# Redesigning a nanobody against an acyl carrier protein

We start with a 113-residue nanobody, modelled against the helices and neighbouring loops of an acyl carrier protein from Myxococcaceae.

Target sequence: MISLLASTEGRTSSAYSAEAAQHVGQRSINSVPHVCDIVKLVVKDHSGADFESITPEARLIEDLGMDYLDHIEFIMDLEDTFFIEIPDEEAEKIITVGDACDYVIESLPD

Starting binder: QVQLVESGGGLVQPGRSLRLSCAASGYIVSNRIIAWYRQAPGKQRELVASITIRGKKFYADSVKGRFTISRDNGKNTVYLQMNSLKPEDTAVYYCNVVGSEYWGQGTQVTVSS

A model of the two together, with the target as the first chain:
């Protein structure tokens, strides 16, 4: 939010998730863990990987065994799960679990 | 501002059931991803279950088949039905809006003979 906005009431407060953070581990440690928990569950659905291997550094295709179609379906499921849009050019930049977490955190409303 | 209030915890014997409630004020639960977490003494807070905006449900492996998350939009409330409770389920249970830094007081669940 409102972590994607700010600040004050539930419609406002701090704007951590709305701000242009470059690295998942550097933006907001308190916001990343529980958003990324849900992202990891979506990763598990599309990769079949053990939950312990689904770390922020893990690469979706190379480390977790997704093929190209799995990756497309994963992106679509992220859009559906979080009710967000991920344009193709942004989807191409989502290589690791952490990349997906970063994008979702930036894209969530407050 | 935004408030989530957990209730429904208690002391129960193994094998019994409890239903936890997460009542929201300040926003609509159907417009957010809501998750239940739990924290046992000396342990990290862990995800138990979540429900998405479109109603998709996720569960931790340790509770699959025993716990059910649900949402009543008319009451602006999310529930966690906990069946076949085990001593290992003893913890403080919290509900949280995914992406929010706010954590309430939680509701204590104790499963003991």

Numbering runs sequentially along each chain, without an antibody scheme. Every structure and binding outcome here is a computational estimate, and none has been measured.

The binder's L47, F58 and V98 cover a hydrophobic patch centred on target I38, while its I33 and T52 rest on target F82 and T81. Two CDR2 side chains, R54 and K56, form salt bridges with target D80 and D77. Framework Y37 hydrogen-bonds to target D37, and the backbone of binder G99 to target H34. We build each candidate from the running best and compare the two.

## K56G/N96L/S100G

The predicted effect of K56G/N96L/S100G on binding is detrimental, so we keep the starting design. No reliable pose emerges. Binder N96 and S100 only graze target H34, whereas glycine at 56 cannot replace the salt bridge to target D77, making that the likeliest loss.

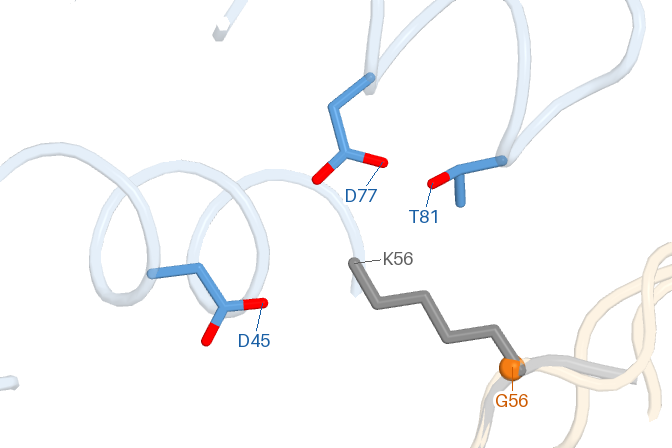
K56G overlaid on the earlier pose near target D45, D77 and T81, with the old side chain gray, the new one orange and target residues blue. In every panel, a dashed line is a polar contact in that particular model; the text follows the consensus of the predictions, so the two can differ.

## R32Y/R54Q/E101N

The R32Y/R54Q/E101N variant is predicted to be less able to bind, and we discard it. Neutral glutamine gives up the charge that pairs binder R54 with target D80. That may matter, but without a trustworthy pose we cannot separate the three mutations.

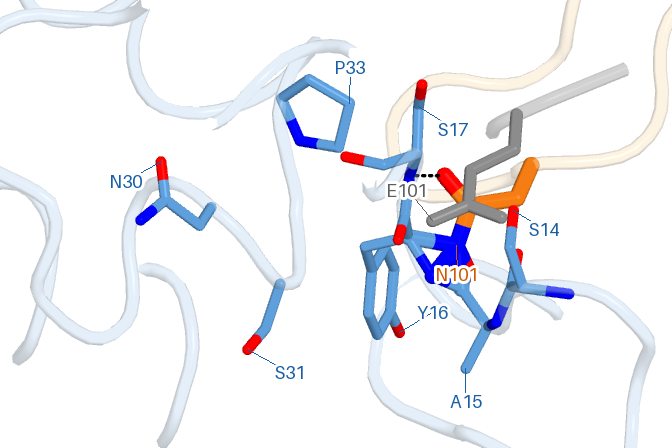
E101N near target N30, S31 and P33.

## R32K/I33L/E101A

The thing to know about R32K/I33L/E101A is that it weakens the modelled interaction, so the start stands. Of the three original residues, only I33 makes substantial contact, with target F82. Leucine branches differently and might fit less well, though the pose is too uncertain to tell.

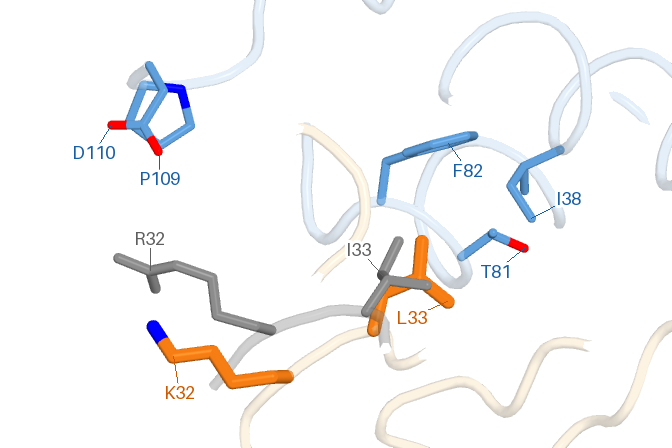
I33L and R32K near target F82, P109 and D110.

## F58L/G99N/S100T

The predicted interaction benefits from F58L/G99N/S100T, which becomes the running best. The pose shifts. Binder N99 packs against target V35 and L108 and hydrogen-bonds to the backbone of P109, reaching where glycine cannot. Elsewhere, binder K56 gains a hydrogen bond to target T81, and D61 meets target K44.

L58 only brushes the patch that phenylalanine covered, and T100 has no steady contact, so N99 is the most plausible contributor.

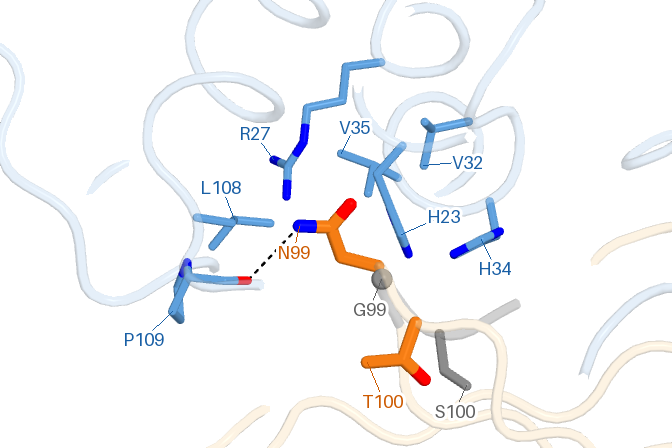
G99N and S100T near target H34, V35, L108 and P109, with the old binder overlaid on the new pose.

## I28D/T52N

When you put I28D/T52N into the binder, predicted affinity rises, and we carry both forward. Position 28 has no steady contact either way. N52 keeps threonine's packing on target T81 and adds hydrogen bonds to the backbone of D80 and T81, a natural job for an amide. Binder I53 also settles on target F83, and K56 gains a salt bridge to D80.

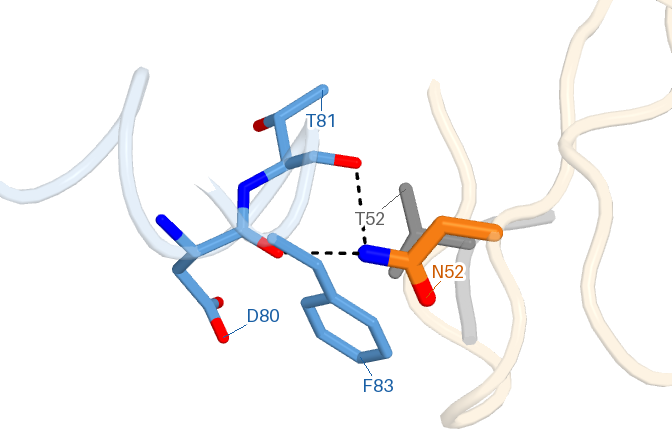
T52N beside target D80, T81 and F83.

## I53N/L58T

The computed effect of I53N/L58T is roughly neutral, leaving the running best in place. The pose moves, but N53 still packs on target F83, and T58, like leucine, only skims target I38 and L41. Neither position seems to demand a strongly hydrophobic residue here.

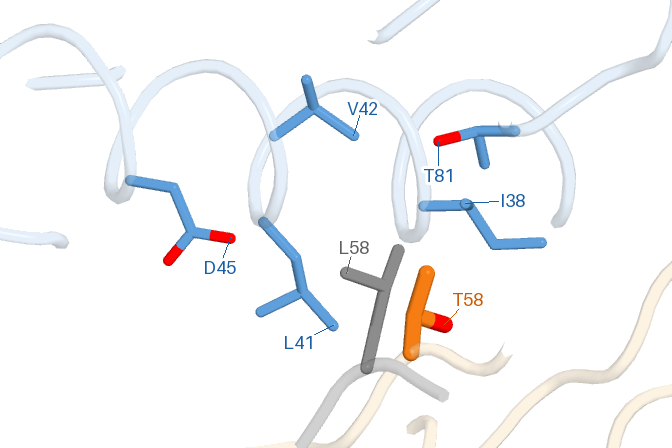
L58T near target I38, L41 and T81.

## V29I/R54V/E101N

The V29I/R54V/E101N variant is expected to bind better and becomes the running best. Binder R54 no longer has its original salt bridge, and valine preserves its packing on target F83. I29 makes no steady contact, and N101 only light ones.

The visible gains come elsewhere as the pose shifts: binder R32 hydrogen-bonds to the backbone of target P109, and binder N96 and N99 engage target H34. We cannot credit any single mutation.

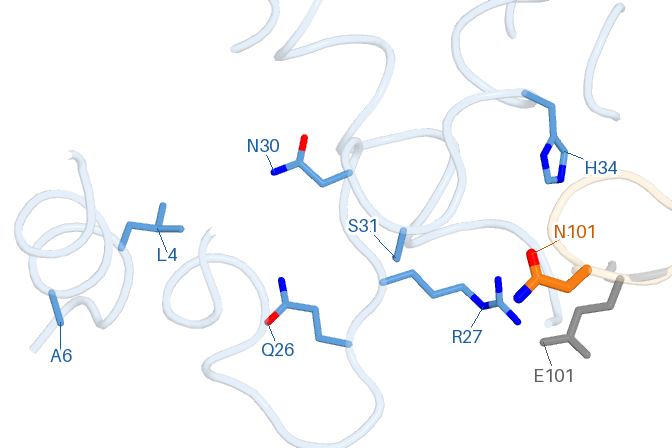
E101N near target R27, S31 and H34.

## I33L/V98H

I33L/V98H greatly weakens the predicted interaction, and we drop it. No dependable pose is found. Binder V98 sits against target V35 and I38, where a larger, polar histidine may fit poorly. However, I33L also appeared in an earlier setback and could share the blame.

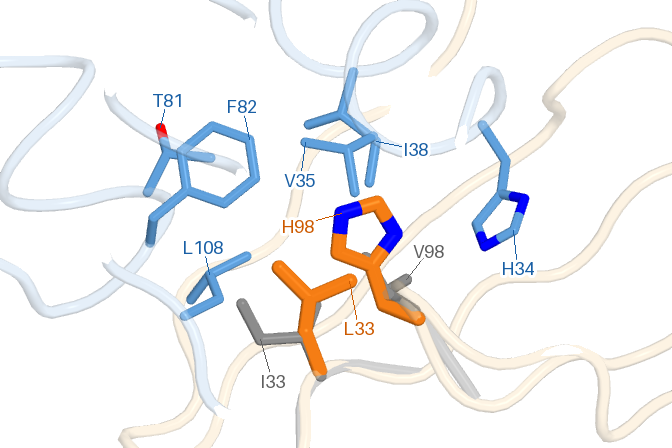
V98H and I33L overlaid on the earlier pose near target V35, I38 and F82.

## S50L/I53D/N99T

The modelled interaction suffers badly with S50L/I53D/N99T, so the running best stays. In a shifted pose, binder positions 50 and 53 still touch target I38 and F83. T99, however, retains only the packing on target L108, losing V35 and all of asparagine's hydrogen bonds. Binder R32 and K56 lose hydrogen bonds too. The shorter side chain at 99 probably cannot sustain the network, although aspartate against F83 may add a penalty.

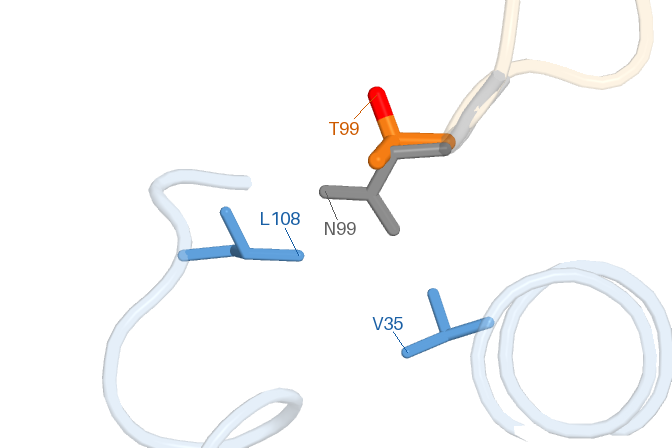
N99T near target V35 and L108, with the old binder overlaid on the new pose.

## I33E/V97I

With I33E/V97I in the binder, computed affinity rises, giving us a new running best. E33 packs on target F82 as isoleucine did, and I97 has no steady contact. Binder K56 loses its hydrogen bond to target T81, and N96 and N99 lose contacts with H34. The contacts do not explain this gain.

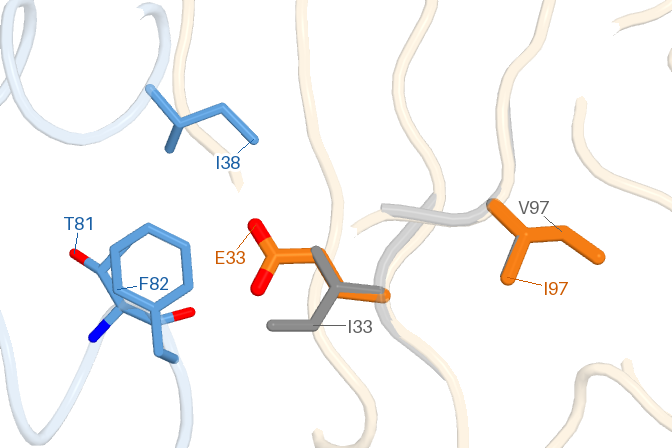
I33E and V97I near target I38, T81 and F82, with the old binder overlaid on the new pose.

## E33V/I53P/I97V

The predicted effect of E33V/I53P/I97V is about neutral, and we do not adopt it. V33 and P53 maintain the packing on target F82 and F83, while V97 grazes H34. Binder N99 gains a backbone hydrogen bond to target R27, and N52 loses one to T81. The charge at 33 therefore looks dispensable.

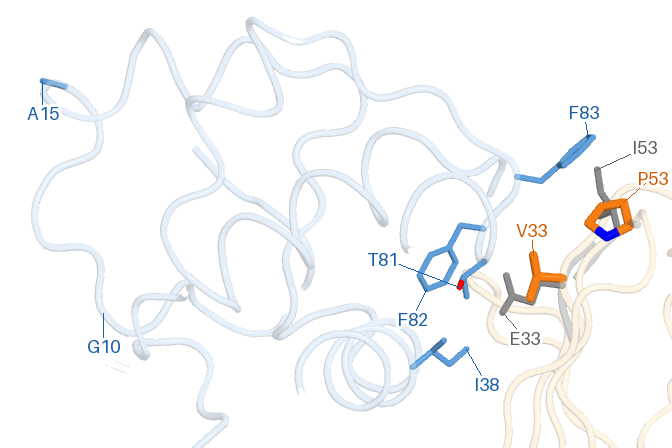
E33V and I53P near target F82 and F83.

## Y27W/K56I

The Y27W/K56I variant is predicted to be far less able to bind, so we set it aside. Tryptophan, like tyrosine, only brushes target D110. Isoleucine still touches target D80 but gives up the D77 salt bridge and the packing on T81. The pose shifts, bringing binder L58 onto target I38. As with K56G, removing the positive charge beside these aspartates is the likely cost.

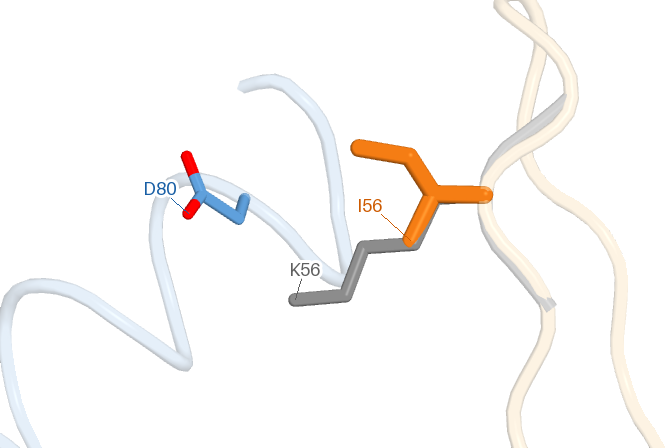
K56I beside target D80, with the old binder overlaid on the new pose.

## R32F/K56R

R32F/K56R strengthens the modelled interaction and takes over as the running best. R56 keeps the salt bridge to target D77 and adds a hydrogen bond to T81, which suits arginine's several donors. F32 trades backbone hydrogen bonds for packing across target P109 and D110. Binder Y27 and N99 gain hydrogen bonds to target D110 and R27 respectively, while Y37 loses its packing on H34. Either mutation could be helping.

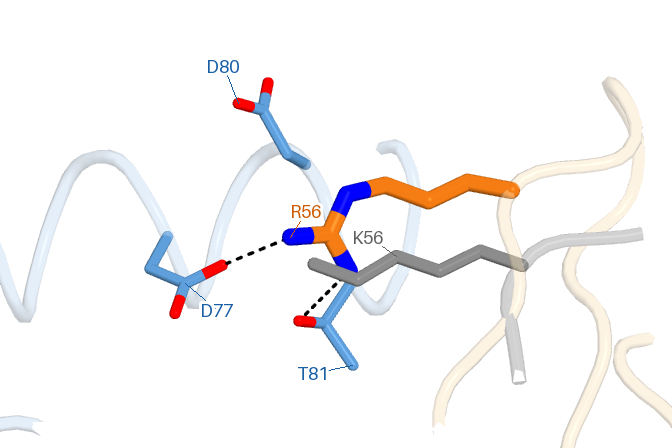
K56R beside target D77, D80 and T81.

## F32R/L58Y

The predicted interaction suffers severely with F32R/L58Y, and we keep the running best. There is no reliable pose. Arginine at 32 served in earlier designs, so suspicion falls on tyrosine replacing L58 against target L41. The start accommodated phenylalanine there, but the hydroxyl, or a ring in the current pose, may not fit.

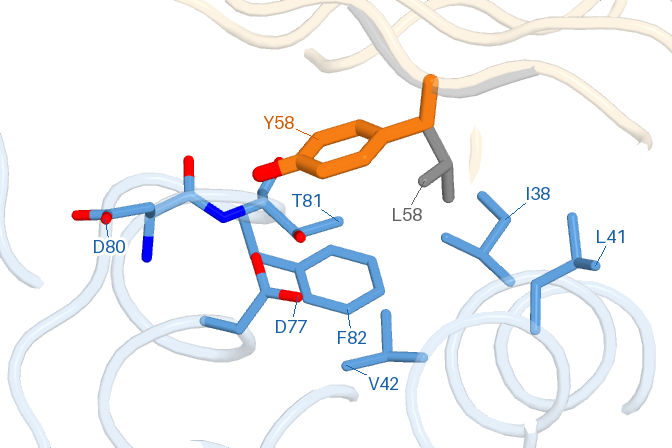
L58Y overlaid on the earlier pose near target I38, L41 and V42.

## E33M/N52Y

When you introduce E33M/N52Y, expected affinity falls sharply, and we discard the candidate. The pose is unresolved. Bulky tyrosine probably cannot reproduce N52's hydrogen bonds to the backbone of target D80 and T81, though methionine against F82 may also contribute.

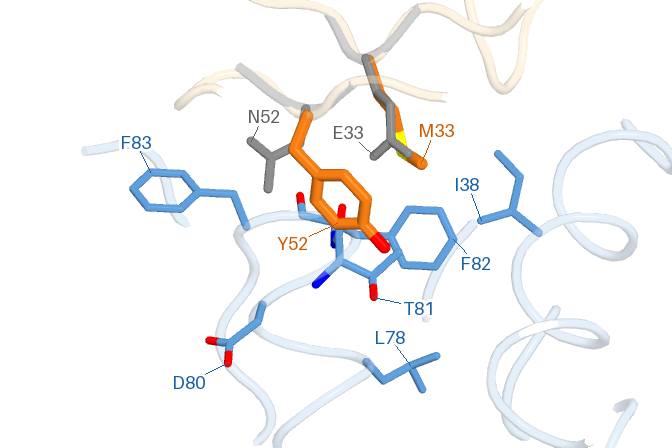
N52Y and E33M overlaid on the earlier pose near target D80, T81 and F82.

## N31L/L58D

The computed effect of N31L/L58D is strongly detrimental, so the running best is unchanged. We get no dependable pose. Binder N31 only grazes target P109, whereas L58 packs on L41. Neutral threonine was tolerated at 58, so placing a charge against this hydrophobic patch is the likelier problem.

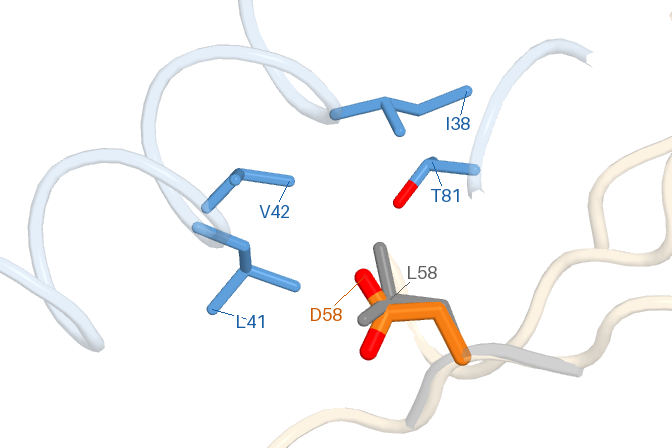
L58D overlaid on the earlier pose near target I38, L41 and V42.

## What this target wants

The overall best is the R32F/K56R candidate, which also carries I28D/V29I/I33E/T52N/R54V/F58L/V97I/G99N/S100T/E101N. It is predicted to bind far better than the start, with a confidently modelled interface.

Final binder: QVQLVESGGGLVQPGRSLRLSCAASGYDISNFEIAWYRQAPGKQRELVASINIVGRKLYADSVKGRFTISRDNGKNTVYLQMNSLKPEDTAVYYCNIVNTNYWGQGTQVTVSS

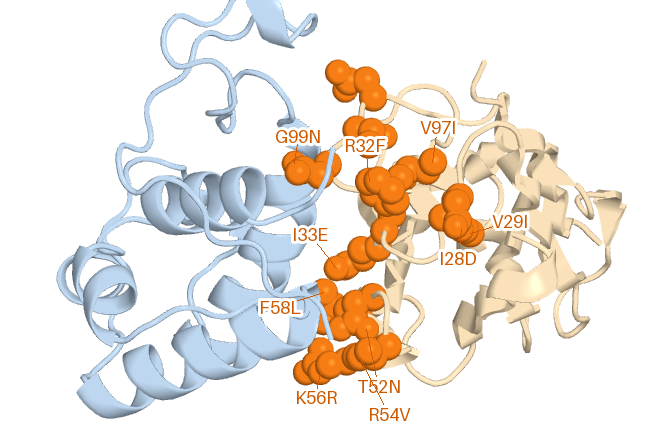
The final complex, with the target pale blue, the binder pale orange and side chains that differ from the start as orange spheres.

The predictions favor polar anchors around a hydrophobic centre, although every mutation was tested in combination. In CDR2, they favor a positive side chain at 56 for target D77, and asparagine at 52 for the backbone of D80 and T81. In CDR3, they favor asparagine at 99, which packs on target V35 and hydrogen-bonds to the backbone of I105, L108 and P109. Binder F32 packs on the same C-terminal tail.

In the centre, they favor modest, uncharged side chains: binder L47, L58 and V98 cover target I38 and L41, with Y37 hydrogen-bonding to D37 alongside. Binder positions 33, 53 and 54 pack on target F82 and F83 and accept some variety, though candidates with leucine or methionine at 33 fare poorly.

The predictions argue against removing the charge at 56, tyrosine at 52, threonine at 99, histidine at 98, and tyrosine or aspartate at 58. One possible strain remains untested: binder D61 lies close to the like-charged target D45.